# Editing a minibinder against a bacterial HNH endonuclease

Target, a bacterial HNH endonuclease: MAHISRVLRQQVAERACFRCEYCQSPERITSGPMPIEHIIPTAAGGSIRLDNLAYACARCNLHKAKRTHFLDPVSNRRVALFNPRIQRWSRHFAWSLDGVLITGRTRAGRATIIALNMNHPTVVMSRSFWVRLDVHPPDVA

Starting minibinder: MEEVIKQLEKVIKMLEEKDSGVNKELKKLFDLAMEEGFNSDNDEERFIGYNVAFIAYLLTSIKSPDLREMLVEALKEYKNQLEELEKANQ

In silico complex, binder last:
Amino acid sequence: MAHISRVLRQQVAERACFRCEYCQSPERITSGPMPIEHIIPTAAGGSIRLDNLAYACARCNLHKAKRTHFLDPVSNRRVALFNPRIQRWSRHFAWSLDGVLITGRTRAGRATIIALNMNHPTVVMSRSFWVRLDVHPPDVA
Amino acid sequence: MEEVIKQLEKVIKMLEEKDSGVNKELKKLFDLAMEEGFNSDNDEERFIGYNVAFIAYLLTSIKSPDLREMLVEALKEYKNQLEELEKANQ
């Protein structure tokens, strides 16, 4: 089993600005230290290098599981899930006007939202609270 | 989980009654929500626990009546969601 050192964990977290690289949820409010996601699972030959690692909240990590592809319901095609190492978040996703929903701008964005259940009602309700506290949504590139 | 619900009930009532002892109970709520959220195998309970703890922390220092009312509303919403999760687990 691959082991992720404490130093490597810190590098991944700092690169992500301590936010989930999928749903953008902040570590401090939502979960404490987040798991390190292997974008390509180790069982499928994925490396333990920084270019295959993502900072992902427990919910996104769990729902992604070993998947690298999922169905886009608009095109009805199976597509690669969003990969934060090679794709920009803002190209594939946008916040709804009220900040509570993540919307998909591309096939990968739409498939990823569904696969990772990124708009679960509990999370959407929490985002509405964070918006009212003026701590959400984050500025994204 | 059930202990967090009980403490939420107590804290919400004290906040609505403007009980001067509420800060002590908010600190208890913070500790309980953090511990039970961290130890939960249920992702929703974990997520809710950390959000409840965050609100409890804010309420110990926020004085604005409007913000305090909004935070009480949020605590009530989280309490309802925890209660629904308990019913679903039967």
């Amino acid at each position: 089993m691959a082991h992720i050192s404490r130093v490597l964990r810190q590098q991944v977290a700092e690169r992500a600005c301590f936010r989930c690289e999928y749903c953008q949820s902040p570590e401090r409010i939502t979960s404490g230290p987040m798991p390190i996601e292997h974008i390509i699972p180790t069982a499928a030959g994925g490396s333990i290098r920084l270019d295959n690692l993502a900072y992902a909240c427990a919910r996104c990590n769990l729902h992604k599981a070993k998947r690298t592809h999922f169905l886009d319901p608009v095109s009805n095609r199976r597509v690669a899930l969003f990969n934060p190492r090679i794709q920009r978040w803002s190209r594939h996703f946008a916040w709804s006007l009220d900040g509570v929903l993540i919307t998909g701008r591309t096939r990968a964005g739409r498939a990823t939202i569904i696969a990772l259940n990124m708009n679960h009602p509990t999370v959407v309700m929490s985002r509405s609270f964070w918006v009212r506290l003026d701590v959400h949504p984050p500025d994204v590139a | 989980m059930e202990e967090v619900i009980k403490q939420l009930e107590k804290v919400i009532k004290m906040l609505e009654e403007k009980d001067s002892g509420v800060n002590k109970e908010l600190k208890k709520l913070f500790d309980l929500a953090m511990e039970e959220g961290f130890n939960s195998d249920n992702d929703e309970e974990r997520f809710i626990g950390y959000n409840v703890a965050f609100i409890a922390y804010l309420l110990t220092s926020i004085k604005s009546p409007d913000l305090r009312e909004m935070l009480v509303e949020a605590l009530k919403e989280y309490k309802n969601q925890l209660e629904e999760l308990e019913k679903a687990n039967q």

All structures and effects described here were predicted by a computer model, and none has been confirmed by experiment.

## Phe54Gln

Phe54Gln, in the binder's third helix, was predicted to diminish binding. In the starting design, which served as the first template, the phenylalanine ring lay against the target's Ile29, Phe129 and Leu133. With glutamine there, the model could not place the binder reliably. A polar amide is a poor partner for these greasy side chains, which probably explains the loss.

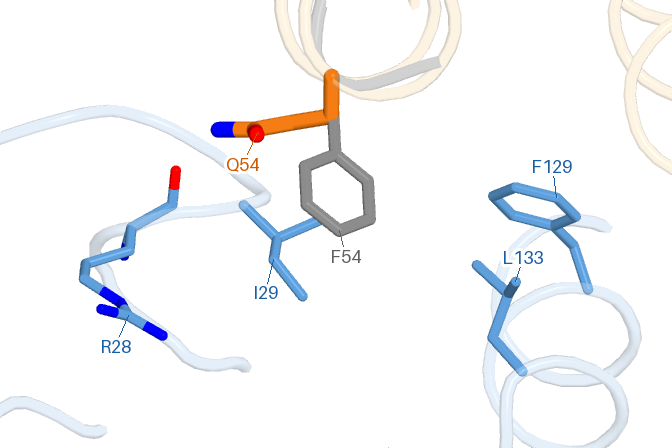
Phe54Gln laid onto the template's pose, with the old side chain in gray, the new one in orange and the target's Arg28, Ile29, Phe129 and Leu133 in blue. Dashes in these pictures mark polar contacts in a single prediction; some don't hold up in repeat predictions, and the text doesn't count them.

## Phe47Asn

The Phe47Asn edit was predicted to be harmful. Also in the third helix, the binder's Phe47 had touched the target's Thr30, Thr122, Val123, Ser126 and Trp130, bridging parts of the chain that are far apart in sequence. The mutant had no dependable bound arrangement. Asparagine is much smaller and more polar, so it likely left this site underfilled. The template stayed unchanged.

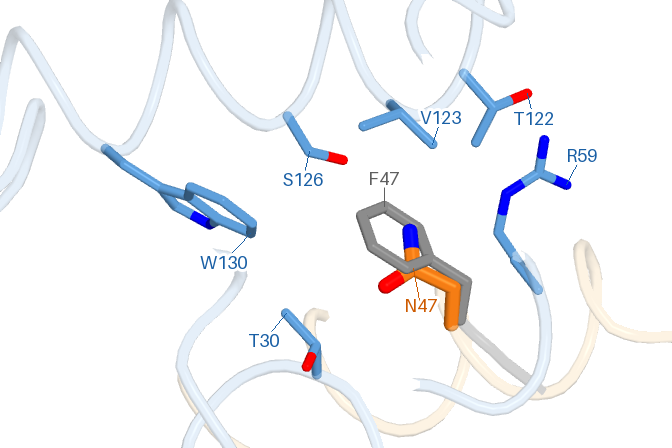
Phe47Asn overlaid on the template's pose, among the target's Thr30, Arg59, Thr122, Val123, Ser126 and Trp130.

## Tyr50Gln

Tyr50Gln was predicted to boost binding. The tyrosine, a turn along the helix from Phe47, had rested on the target's Thr30 and Ser31, whereas glutamine touched only Thr30. New contacts appeared elsewhere: the binder's Asp43 formed a salt bridge with the target's Arg59, leaned against Leu62 and made a hydrogen bond to His63.

A slimmer, flexible side chain beside the small polar target residues may have let the helix settle so that Asp43 could reach these partners. An edit can thus matter well beyond its own neighbours. This mutant became the template.

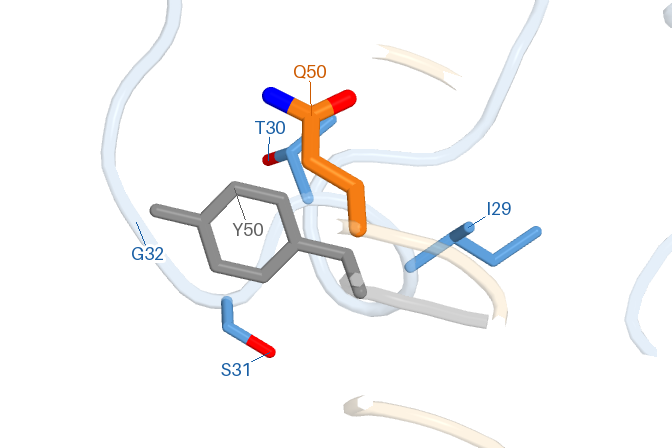
Tyr50Gln beside the target's Ile29, Thr30, Ser31 and Gly32.

## Leu71Asn

For Leu71Asn, in the binder's fourth helix, the prediction was sharply diminished binding. The template's leucine had met the target's Leu133 in a simple hydrophobic contact, and without it no convincing complex emerged. Asparagine carries its polar group close to the backbone and offers little hydrocarbon surface, so it probably could not cover the target's leucine. The edit was dropped.

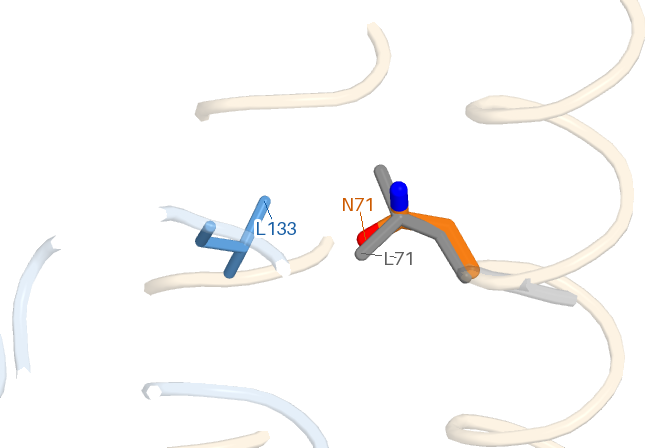
Leu71Asn superimposed on the template's pose, next to the target's Leu133.

## Asn51Val

Asn51Val was predicted to be very harmful. From the third helix, the binder's Asn51 had made a hydrogen bond to the target's Trp130; the valine mutant's position on the target was uncertain. A tryptophan ring is largely hydrophobic, but its NH group still needs a partner when buried, and valine's side chain cannot accept a hydrogen bond. Losing that pairing was the likely cost, and the template kept its asparagine.

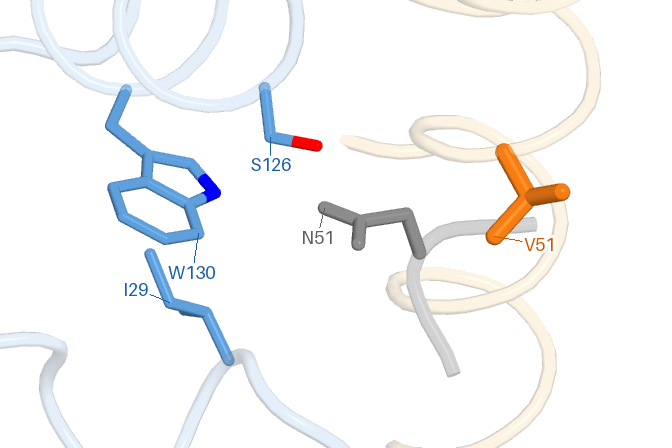
Asn51Val with the target's Ile29, Ser126 and Trp130.

## Phe54Leu

Predicted binding fell steeply with Phe54Leu. In the current template, the binder's Phe54 sat against the target's Ile29, and the leucine version could not be docked with confidence. Leucine kept the hydrophobic character that glutamine had removed, so greasiness alone was evidently insufficient. The reach or flat face of the ring may have been what mattered. Phenylalanine was retained.

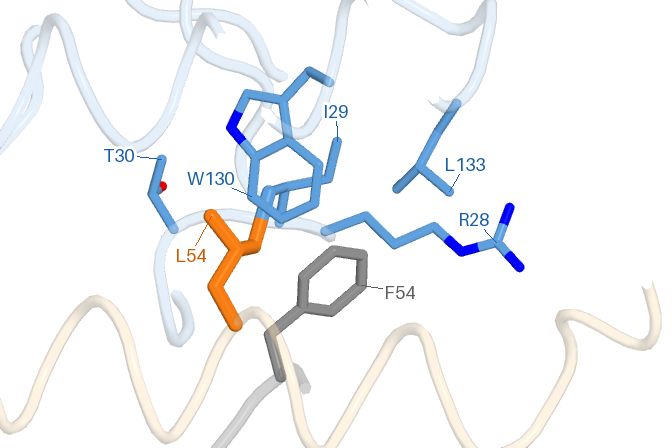
Phe54Leu near the target's Arg28, Ile29, Thr30, Trp130 and Leu133.

## Asn51Gln

Asn51Gln was predicted to be helpful. Like the asparagine before it, the binder's new glutamine formed a hydrogen bond with the target's Trp130, and it also reached the backbone of the target's Ile29. Glutamine offers the same amide on a chain one carbon longer. Taken with the valine result, this suggested that the site favored an amide, and that a little extra reach helped position it. The mutant was adopted as the template.

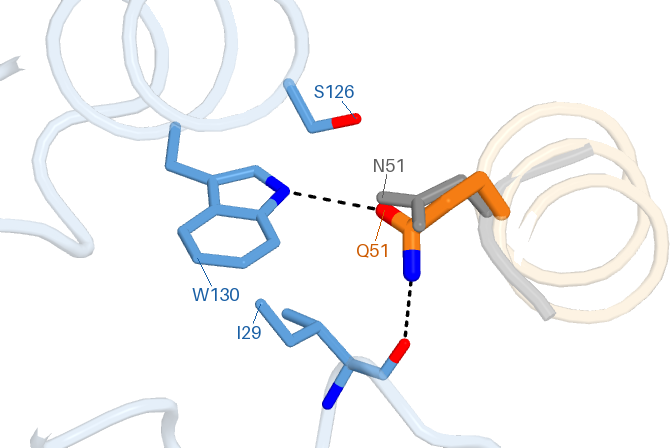
Asn51Gln alongside the target's Ile29, Ser126 and Trp130.

## Phe54Ile

Phe54Ile was predicted to diminish binding severely. The binder's ring had still been in contact with the target's Ile29, and replacing it again left the model without a trustworthy complex. Isoleucine is hydrophobic, but it branches near the backbone and cannot mimic a broad aromatic surface. Glutamine, leucine and isoleucine all lacked that surface, the simplest explanation for their shared direction. The template did not change.

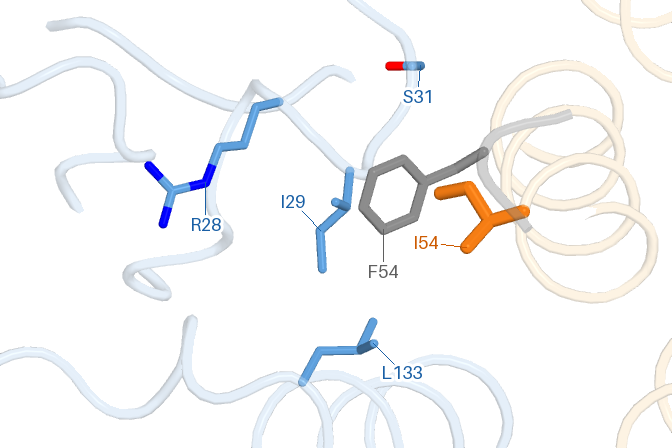
Phe54Ile with the target's Arg28, Ile29, Ser31 and Leu133.

## Glu77Ala

A boost in binding was predicted for Glu77Ala, in the fourth helix. Both the binder's glutamate and the alanine that replaced it touched the target's Met125, so the contacts alone did not explain the gain. Possibly a small methyl group suited the nonpolar methionine better than a long, charged side chain; alanine also favors helix formation. The edit was carried into the template.

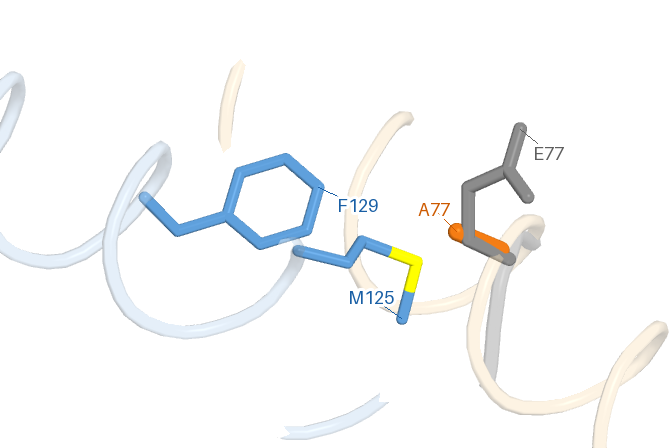
Glu77Ala facing the target's Met125 and Phe129.

## Tyr78Ala

Tyr78Ala, at the neighbouring position, was predicted to do great harm. The binder's tyrosine had lain against the target's Met125 and Phe129 while making a hydrogen bond to Ser126. With alanine, no reliable binding mode was found. The edit removed a hydrophobic ring and a polar hydroxyl together, so either or both may have been needed. Tyr78 stayed in the template.

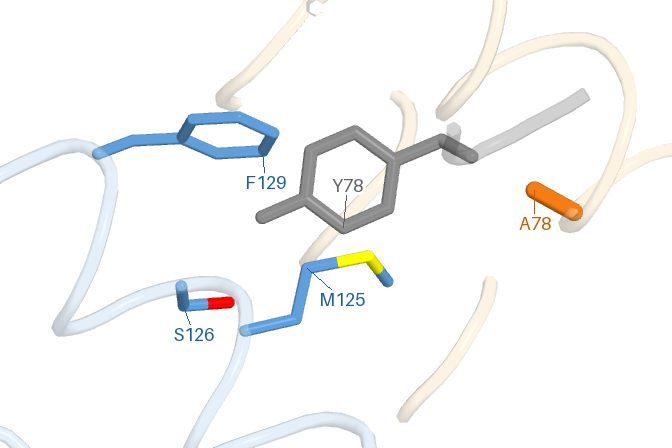
Tyr78Ala with the target's Met125, Ser126 and Phe129.

## Leu67Lys and Leu71Lys

Together, Leu67Lys and Leu71Lys were predicted to boost binding. Leu67, in the binder loop before the fourth helix, had only grazed the target's Arg132 and Leu133. Lys67 lay along Arg132, made a hydrogen bond to its backbone and formed a salt bridge with the target's Asp134. Lys71 preserved the old leucine's contact with the target's Leu133, plausibly because lysine has the long hydrocarbon stem that asparagine lacked.

Elsewhere, the binder's Glu73 came against the target's Phe129, while the binder's Gln81 lost its hydrogen bond to the target's Thr122 and its contact with Met125. The new charge pairing was an appealing explanation for the gain, but neither lysine was tested alone, so the credit belonged to the pair. Both entered the template.

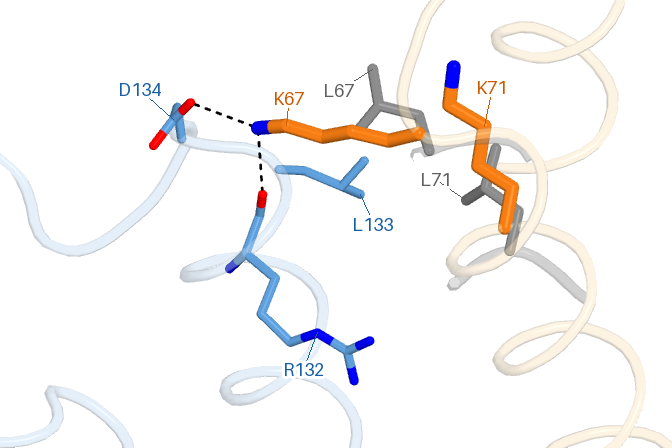
Leu67Lys and Leu71Lys beside the target's Arg132, Leu133 and Asp134.

## Gln81Glu

Gln81Glu was predicted to be harmless, with no clear benefit. In the fourth helix, the binder's Gln81 had by then been only brushing the target's Thr122. Glutamate made a hydrogen bond to that threonine and touched the target's Met125. Meanwhile, the binder's Glu44 gave up its hydrogen bond and packing with Thr122 and bonded to the target's His120 instead. The changes may simply have cancelled out, and the template kept glutamine.

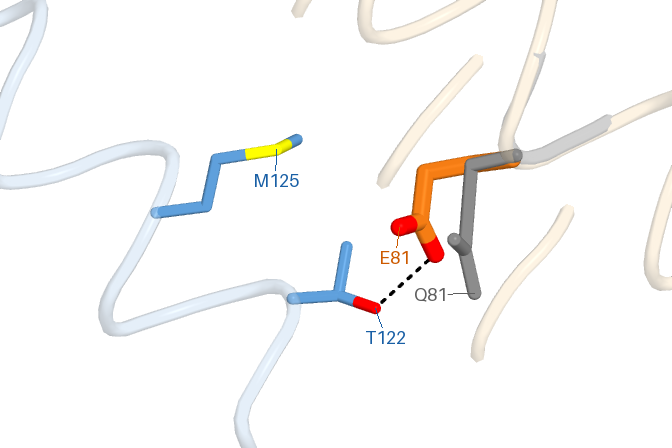
Gln81Glu near the target's Thr122 and Met125.

## Glu9Lys and Met70Thr

The combination of Glu9Lys and Met70Thr was predicted to be highly harmful. Binder position 9, in the first helix, had no consistent target contact with either side chain. In the fourth helix, Met70 had spanned the target's Phe129, Arg132 and Leu133, but the shorter threonine no longer reached Phe129.

The binder's Gln51 picked up contact with the target's Ile29 and a hydrogen bond to Ser126, and its Phe54 met the target's Pro26. However, the binder's Asp43 lost its hold on the target's Arg59, Leu62 and His63. Shortening position 70 may have shifted the binder, though the charge reversal at position 9 could not be excluded as a cause. Neither edit was kept.

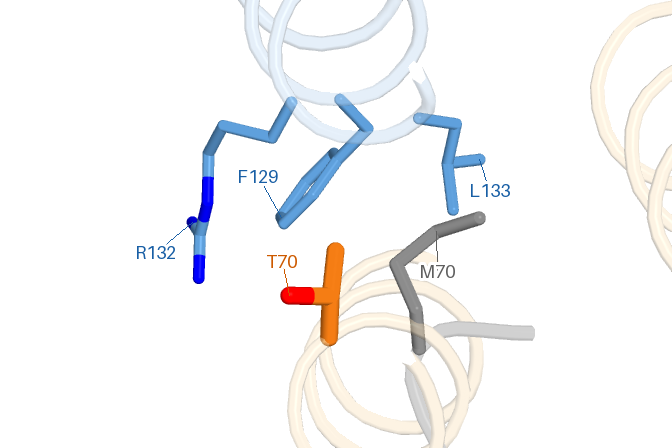
Met70Thr with the target's Phe129, Arg132 and Leu133.

## Leu26Met

Leu26Met left predicted binding essentially unchanged. Neither leucine nor methionine at this position in the binder's second helix made lasting contact with the target. Exchanging similarly sized hydrophobic residues away from the interface would be expected to matter little, and the template retained leucine.

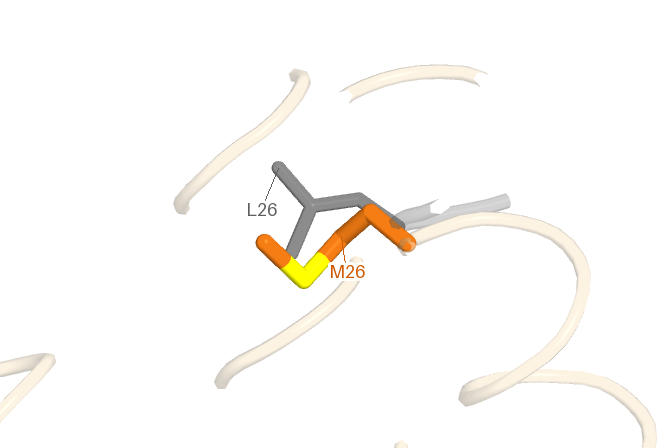
Leu26Met, with no target residue close enough to be drawn.

## Ala77Leu

Ala77Leu was predicted to diminish binding. The binder's alanine had been touching the target's Met125 and Phe129, and leucine touched the same residues. The binder's Gln81 even regained its hydrogen bond to the target's Thr122, so the contacts gave no obvious reason for the decline. Since alanine had outperformed both charged glutamate and hydrophobic leucine, small size was probably the useful property, allowing the helix to approach closely. Alanine remained.

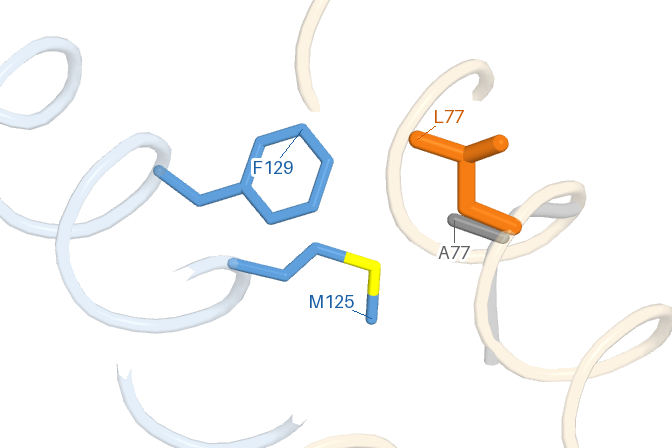
Ala77Leu against the target's Met125 and Phe129.

## Glu44Lys and Gln51Tyr

Glu44Lys with Gln51Tyr, both in the third helix, was predicted to diminish binding drastically. The binder's Glu44 had contacted the target's His120 and Thr122, with a hydrogen bond to the latter, and its Gln51 had both touched and hydrogen-bonded to the target's Trp130. The double mutant could not be positioned with any certainty. Lysine's charged amine cannot accept a hydrogen bond as glutamate does, and tyrosine may have been too bulky for the amide's site. Their separate effects were unresolved, and both were discarded.

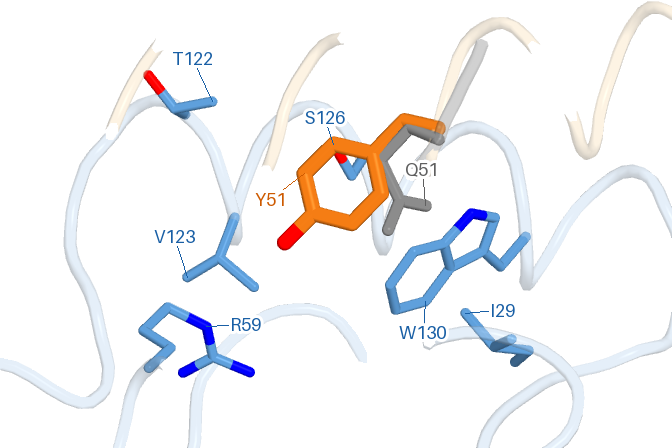
Gln51Tyr among the target's Ile29, Arg59, Thr122, Val123, Ser126 and Trp130.

## The final design

The best design carried Tyr50Gln, Asn51Gln, Leu67Lys, Leu71Lys and Glu77Ala. It was predicted to bind far better than the starting design, with a confidently modelled interface.

Final sequence: MEEVIKQLEKVIKMLEEKDSGVNKELKKLFDLAMEEGFNSDNDEERFIGQQVAFIAYLLTSIKSPDKREMKVEALKAYKNQLEELEKANQ

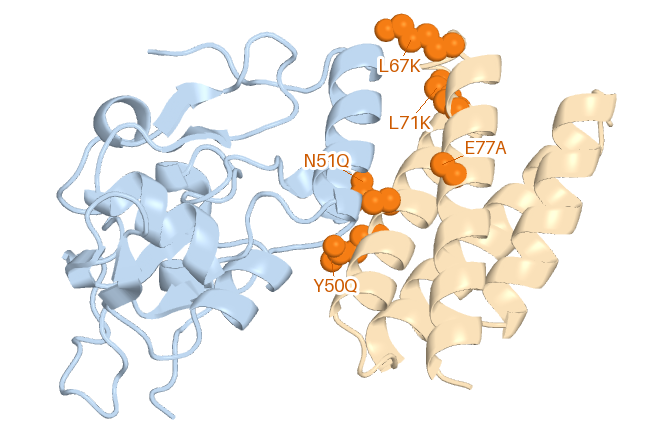
The whole final complex, with the target in pale blue, the binder in pale orange and the side chains that differ from the start as orange spheres.

## What this target wants from a binder

The predictions favored an interface carried mainly by the binder's third and fourth helices, with three aromatic anchors. Phe47 filled the site around the target's Val123 and Trp130, Phe54 covered Arg28 and Ile29, and Tyr78 met Met125 and Ser126. Near the target's Phe129 and Leu133, they favored side chains with long hydrocarbon portions, such as the binder's Met70 and Lys71, while position 77 did best with a small alanine.

The preferred polar groups each had a partner on the target: glutamine at binder position 50 beside Thr30, glutamine at 51 bonded to Trp130, Asp43 paired with Arg59 and His63, and Glu44 with Thr122. Lysine at 67, tested only alongside Lys71, reached the target's Asp134.

The predictions argued against replacing the binder's aromatic anchors with smaller residues, even hydrophobic ones at 54, and against removing the amide at 51, placing a short polar residue at 71 or adding bulk at 77.